A nanobody against a DUF1653 domain-containing protein from Bacillota

The nanobody covered the target's N-terminal segment and an adjoining patch of strands, loop and helix, a surface mixing acidic and hydrophobic side chains. All structures and binding effects here were computed, not measured, and may be mistaken.

Target sequence: MRTEEIPIGSKWRHFKGSIMEVINIATNSETLEDMVVYKHDNKLWVRPISSFLSTEDITTRSDNVTGQKYRFERIG

Starting nanobody: QVQLVESGGGLVQAGGSLRLSCAASGSISNIDKMGWYRQAPGKQRELVATIINDDRIKYADSVKGRFTISRDNAKNTVYLQMNSLKPEDTAVYYCRHRVFAGGTLTIYWGQGTQVTVSS

Co-folded model of the target and the binder:
Amino acid sequence: MRTEEIPIGSKWRHFKGSIMEVINIATNSETLEDMVVYKHDNKLWVRPISSFLSTEDITTRSDNVTGQKYRFERIG
Amino acid sequence: QVQLVESGGGLVQAGGSLRLSCAASGSISNIDKMGWYRQAPGKQRELVATIINDDRIKYADSVKGRFTISRDNAKNTVYLQMNSLKPEDTAVYYCRHRVFAGGTLTIYWGQGTQVTVSS
Repeated sequence: MRTEEIPIGSKWRHFKGSIMEVINIATNSETLEDMVVYKHDNKLWVRPISSFLSTEDITTRSDNVTGQKYRFERIG
Repeated sequence: QVQLVESGGGLVQAGGSLRLSCAASGSISNIDKMGWYRQAPGKQRELVATIINDDRIKYADSVKGRFTISRDNAKNTVYLQMNSLKPEDTAVYYCRHRVFAGGTLTIYWGQGTQVTVSS
């Protein structure tokens, strides 16, 4: 399993090239699921941590612009 | 530094019970969320039960009424009481602790314990 640390303020790259900044970590009050709150294109977005830290190998996806192994990779 | 160790798994007949325990090795603080996940062969890992503090609990629909999660904060230990076990509960069970400290969320996973329910 991958090591899972998500610092507030950390920078992550999506496989299509966009860069996201983690603003905070929240809990979904109904499902109790961990949610990553991040800034992209000057808007706030939320994504479940399981999706954010997915270990699905996407190396061979045709839309993988960066060549990275995972959907999101930490860059800073 | 921190390792989670599951125990209590094994082979049991359908209708039986097992109690899983998960203890953290080393001294860690600020564990606000503990939980259990399971993964059957060929399937994705799925949530079984989670507990935040002592009073916010969520179960997967498939285990409601049969499984009970609890925690002992003095021991940094989470438990899963599994009653009325079914063959479809057969999986490797993983414990998970969440620590949010110093502006960083850290997730710890155990190595897993096998639960096998025979019909």

Numbering is sequential along each chain rather than by an antibody scheme, and mutations always refer to the binder. Initially, CDR3 ran alongside the target's N-terminal segment, pairing backbones with target Glu4, Ile6 and Ile8. CDR2 gathered around target Leu32, while binder Lys33, Arg96 and Arg98 formed salt bridges with target Asp34. Each mutant was built on and compared with the working design, the best so far.

1. With Leu105 to Val and Ile107 to Val, the binder's predicted affinity fell sharply. These CDR3 residues had paired with the target backbone and rested against target Ile25 and Ile49, respectively. The mutant could not be placed reliably. Shorter valines may have underfilled that hydrophobic surface, though neither was tested alone.

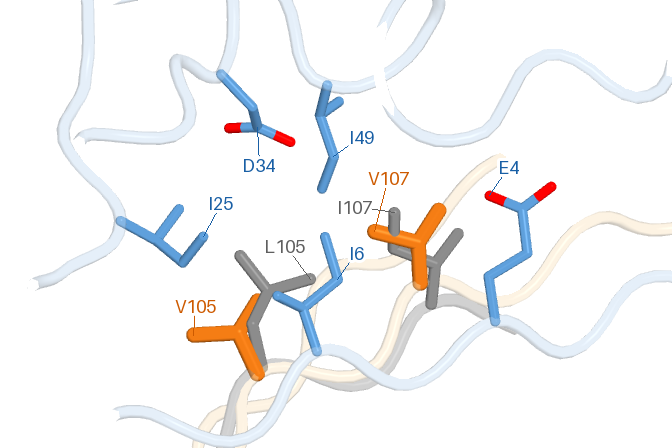
Leu105 to Val and Ile107 to Val near target Glu4, Ile6, Ile25 and Ile49, with old side chains gray, new ones orange and target residues blue. The close-ups each come from a single predicted structure, whose polar contacts are dashed; the text goes by what most predictions agree on, which may be fewer bonds.

2. Adding Lys33 to Asn and Phe100 to Trp was expected to make binding much weaker. In CDR1, Lys33 had bonded to target Asp34 and the backbone of target Leu32; in CDR3, Phe100 had lain against target Ile8 and Ile25. No dependable complex emerged. Either the lost charge or the larger ring could have been responsible.

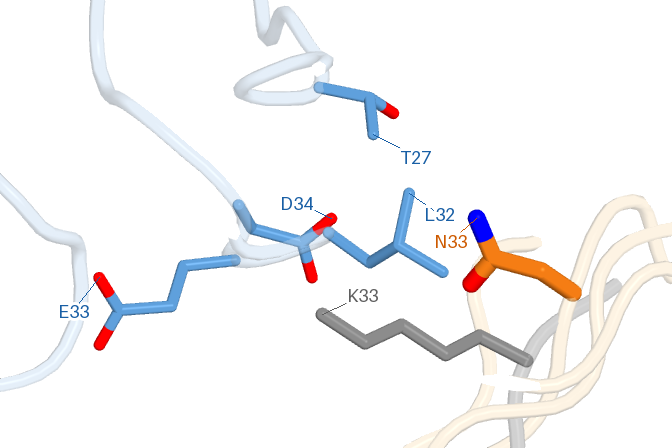
Lys33 to Asn beside target Thr27, Leu32 and Asp34.

3. In this binder, Ile52 to Thr and Ile107 to Gln boosted predicted binding. The smaller Thr52 in CDR2 only grazed target Leu32. Gln107 exchanged isoleucine's contacts with target Glu4 and Ile49 for a hydrogen bond to the backbone of target Arg2, plausibly a good use of a long polar side chain. Binder Tyr37, Thr104 and Leu105 gained contacts with target Met1, Glu5 and Asp34, respectively, while binder Arg98 lost its hydrogen bond to target Thr27 and binder Thr106 eased off target Glu5. Both mutations entered the working design, their separate contributions unknown.

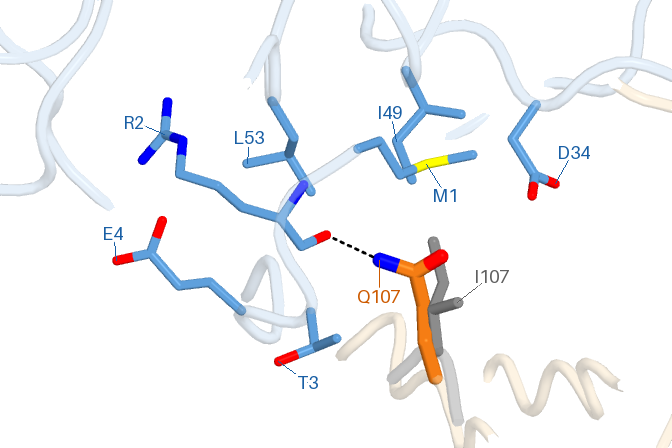
Ile107 to Gln among target Met1, Arg2, Glu4 and Ile49.

4. Arg98 to Gln and Gly103 to Trp, applied together in CDR3, yielded a far looser binder in the prediction. Arg98 had formed a salt bridge with target Asp34, and Gly103 a backbone hydrogen bond with target Ile8. Tryptophan may have strained the loop, but without a trustworthy pose the cause stayed open.

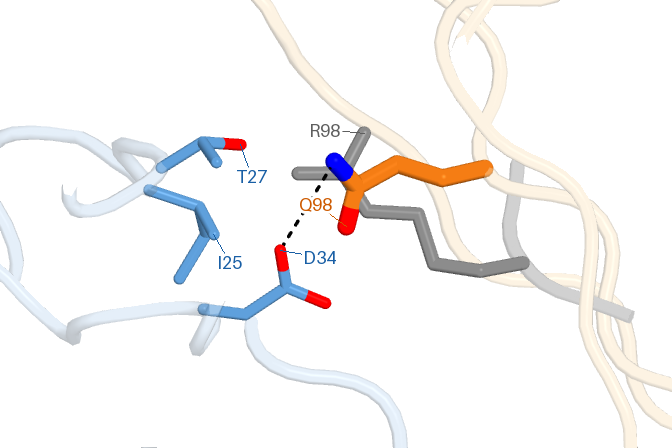
Arg98 to Gln near target Ile25, Thr27 and Asp34.

5. Through Phe100 to Tyr and Thr104 to Arg, modelled affinity dropped steeply. Phe100 had covered target Ile8 and Ile25, and Thr104 had sat against target Glu5 and Pro7. The binding mode became uncertain. A hydroxyl may have suited the isoleucines poorly, or arginine may have fitted worse than compact threonine despite the nearby acid.

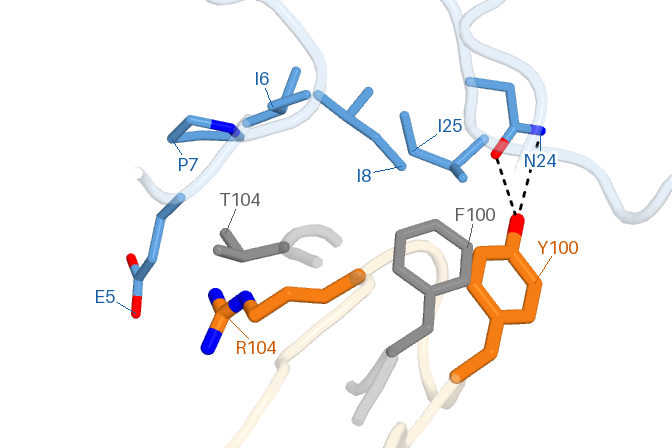
Phe100 to Tyr and Thr104 to Arg near target Glu5, Pro7, Ile8 and Ile25.

6. Introducing Leu105 to Gln and Thr106 to Ile was predicted to weaken binding greatly. Leu105 had nestled among target Ile25, Asp34 and Ile49, whereas Thr106 had only brushed target Glu5. No credible pose was found. A polar amide between isoleucines and a hydrophobic group beside a glutamate were both plausible mismatches.

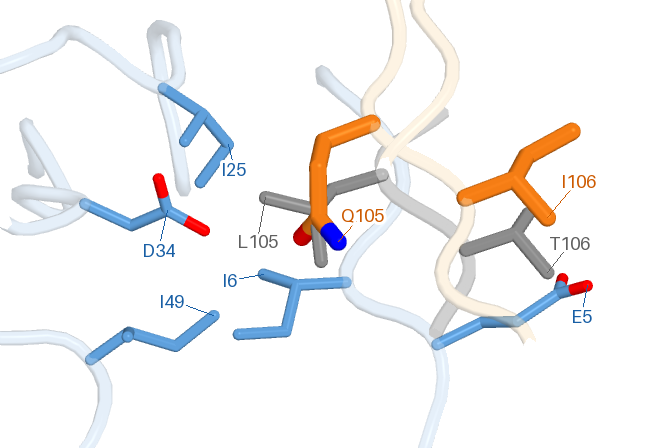
Leu105 to Gln and Thr106 to Ile near target Glu5, Ile6, Ile25 and Ile49.

7. Here, Lys58 to Arg and Thr104 to Gln reduced computed binding severely. Lys58 in CDR2 had leaned on target Thr31 and Leu32, and Thr104 on target Glu5 and Pro7. The complex was not resolved with confidence. Since arginine preserved the charge, suspicion fell partly on losing threonine, whose branched side chain favors an extended backbone.

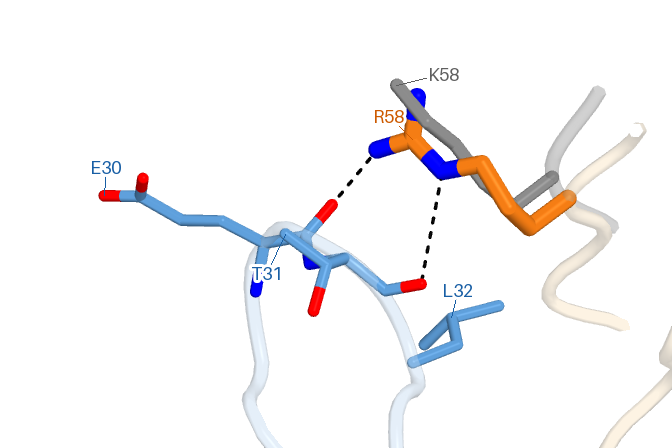
Lys58 to Arg beside target Glu30, Thr31 and Leu32.

8. Lys58 to His and Gly103 to Tyr gave a binder predicted to be looser. His58 kept the contacts with target Thr31 and Leu32, and Tyr103 kept the backbone bond to target Ile8 while adding packing against it. These contacts did not explain the decline.

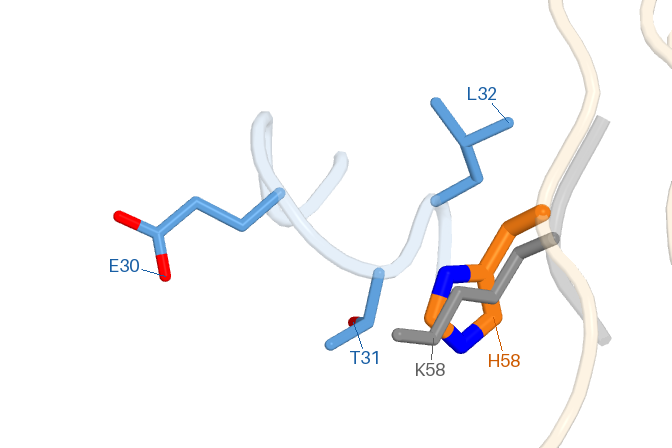
Lys58 to His beside target Glu30, Thr31 and Leu32.

9. When the binder received Lys58 to Pro and Phe100 to Arg, its expected affinity fell a long way. The original residues had touched target Thr31 and Leu32, and target Ile8 and Ile25, respectively; their replacements could not be located reliably. Proline may have distorted the binder's strand, and arginine offered a charge to a hydrophobic patch.

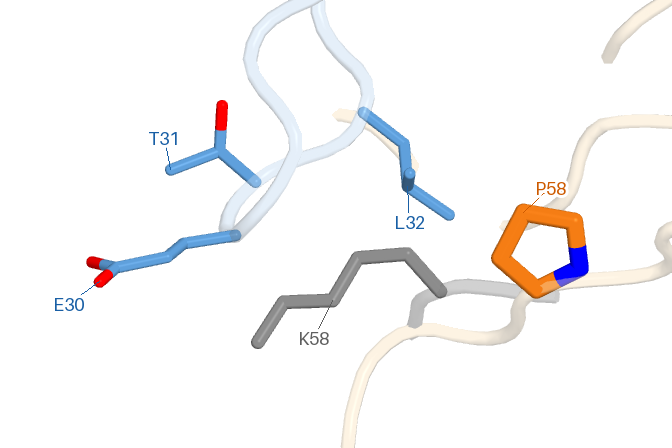
Lys58 to Pro near target Glu30, Thr31 and Leu32.

10. Making Leu105 to Ala alone was predicted to leave binding far weaker, with no convincing pose. Alanine could still offer a backbone bond to target Ile6, but was too short to replace leucine's packing on target Ile25, Asp34 and Ile49. This isolated mutation suggested that the side chain was an anchor, consistent with the valine and glutamine mutants.

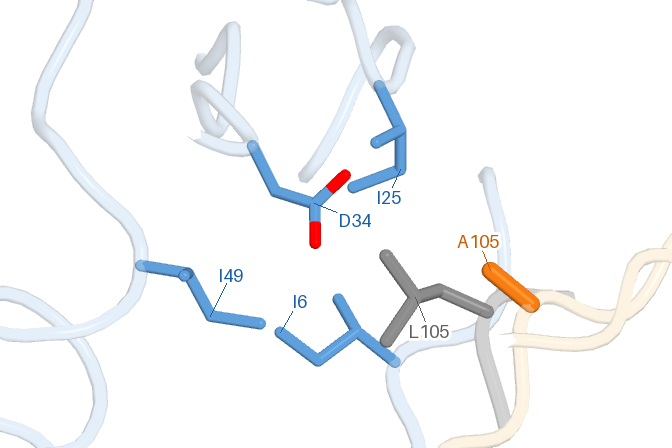
Leu105 to Ala, laid onto the earlier design's pose, near target Ile6, Ile25, Asp34 and Ile49.

11. In this mutant, Phe100 to Trp and Thr104 to Asn cut predicted binding heavily. The fit of Phe100 on target Ile8 and Ile25, and of Thr104 on target Glu5 and Pro7, gave way to an uncertain arrangement. Both positions had featured in earlier losses, but always with a second mutation, so neither could be singled out.

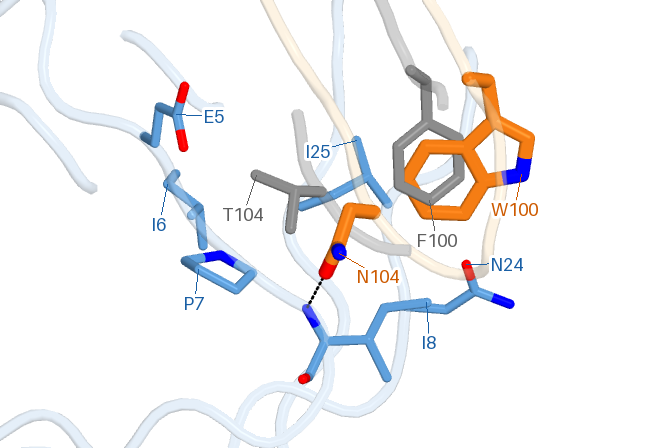
Phe100 to Trp and Thr104 to Asn near target Glu5, Pro7, Ile8 and Ile25.

12. Arg98 to Lys, applied by itself, yielded a much looser binder in the model, with no secure placement. Arginine had packed against target Asp34 and formed a salt bridge with it. Lysine retained the charge, so positive charge alone was evidently insufficient here.

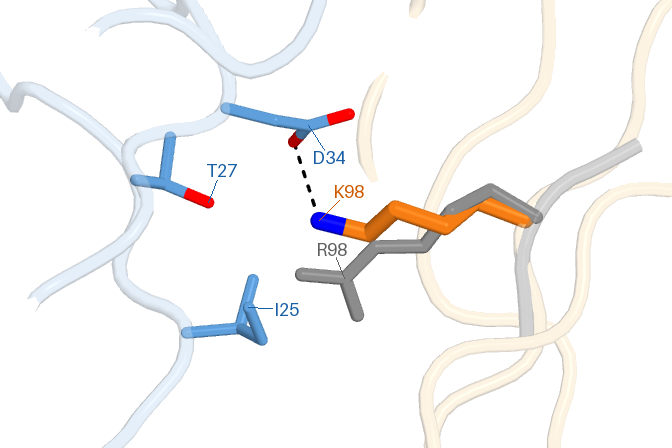
Arg98 to Lys near target Ile25, Thr27 and Asp34.

13. With Arg98 to Ser, predicted affinity rose. Serine replaced the salt bridge to target Asp34 with a hydrogen bond. Binder Lys33 gave up its bond to the backbone of target Leu32, and instead packed against and hydrogen-bonded to target Thr27. Binder Asp32 came near target Asp34, a potential repulsion. A short hydroxyl side chain may have left room for Lys33 that lysine or glutamine would not, while Lys33 and Arg96 still supplied positive charge. Ser98 joined the working design.

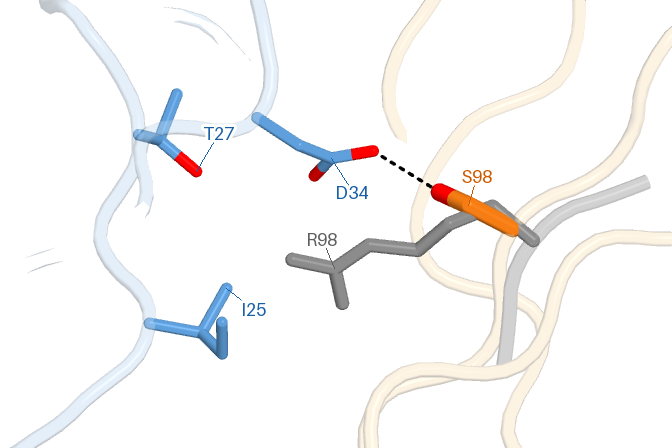
Arg98 to Ser near target Ile25, Thr27 and Asp34.

14. Adding Arg56 to Gly and Phe100 to Leu was expected to weaken binding. Gly56 in CDR2 kept little of arginine's contact with target Leu32, although Leu100 still met target Ile8 and Ile25. Binder Gln107 gained a hydrogen bond to the backbone of target Glu4, but binder Leu105 lost touch with target Ile49. Thinner packing probably outweighed the new bond.

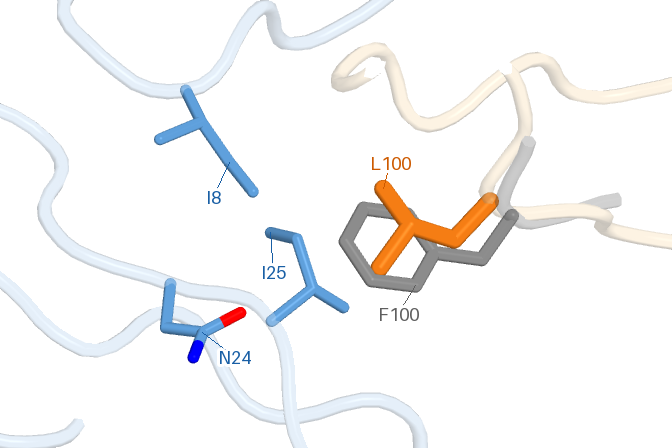
Phe100 to Leu near target Ile8, Asn24 and Ile25.

15. In combination, Lys33 to Glu and Leu105 to Asp greatly reduced modelled binding, and the binder adopted a different pose. Binder Glu33 made no lasting contact, where lysine had engaged target Thr27, Leu32 and Asp34. Asp105 left leucine's largely hydrophobic site for target His14, Phe15 and Arg47, and a salt bridge with target Arg71. Placing acids near target Asp34 likely disfavored the original pose.

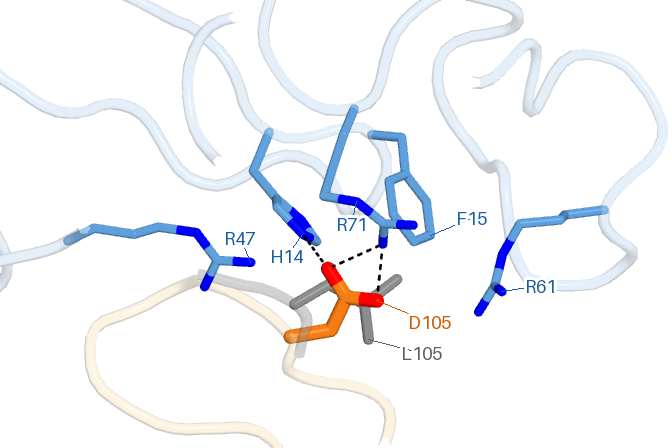
Leu105 to Asp, with the old binder laid onto the new pose, near target His14, Phe15, Arg47 and Arg71.

16. Lys58 to Tyr and Thr106 to Ser, applied together, yielded a tighter predicted binder. Tyr58 kept the contacts with target Thr31 and Leu32 and extended them to target Glu30, perhaps because its broad ring covered more of that loop. Ser106 hydrogen-bonded to target Glu5, which threonine had hardly reached, and framework Leu47 of the binder now met target Glu33. Both mutations were kept, though neither was tested separately.

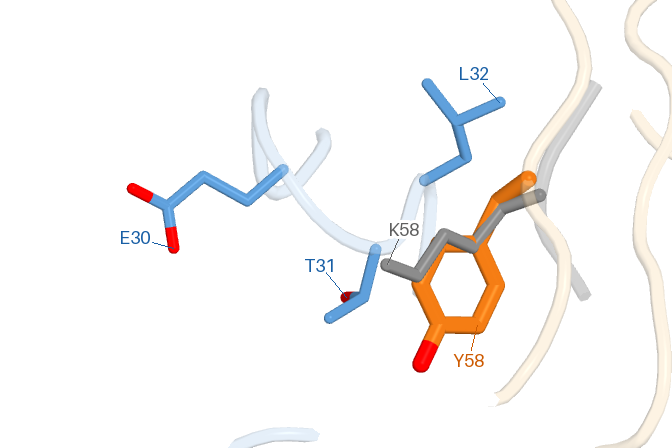
Lys58 to Tyr beside target Glu30, Thr31 and Leu32.

The best design overall carried Ile52 to Thr, Lys58 to Tyr, Arg98 to Ser, Thr106 to Ser and Ile107 to Gln. It was predicted to bind far better than the starting nanobody, with a confidently modelled interface.

Final nanobody: QVQLVESGGGLVQAGGSLRLSCAASGSISNIDKMGWYRQAPGKQRELVATITNDDRIYYADSVKGRFTISRDNAKNTVYLQMNSLKPEDTAVYYCRHSVFAGGTLSQYWGQGTQVTVSS

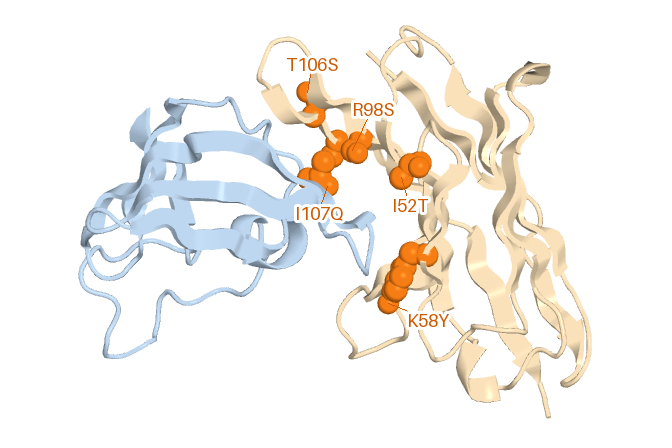
The whole final complex, with the target pale blue, the binder pale orange and side chains that differ from the start as orange spheres.

The predictions favored a CDR3 paired through binder Gly103 and Leu105 with the backbone of target Ile8 and Ile6. Leucine at binder position 105 was the clearest side-chain requirement, filling the space by target Ile6, Ile25 and Ile49, with Phe100 and Thr104 best retained alongside. Target Asp34 was best served by binder Lys33 and Arg96 plus a small hydrogen-bonding Ser98. On evidence from paired mutations, the predictions also favored binder Ser106 facing target Glu5, Gln107 reaching the backbone of target Arg2, and Tyr58 covering target Leu32 with Thr50, Thr52 and Arg56. They argued against a smaller or polar residue at binder position 105, lysine at 98 and, less certainly, bulk at 103 or an acid at 33.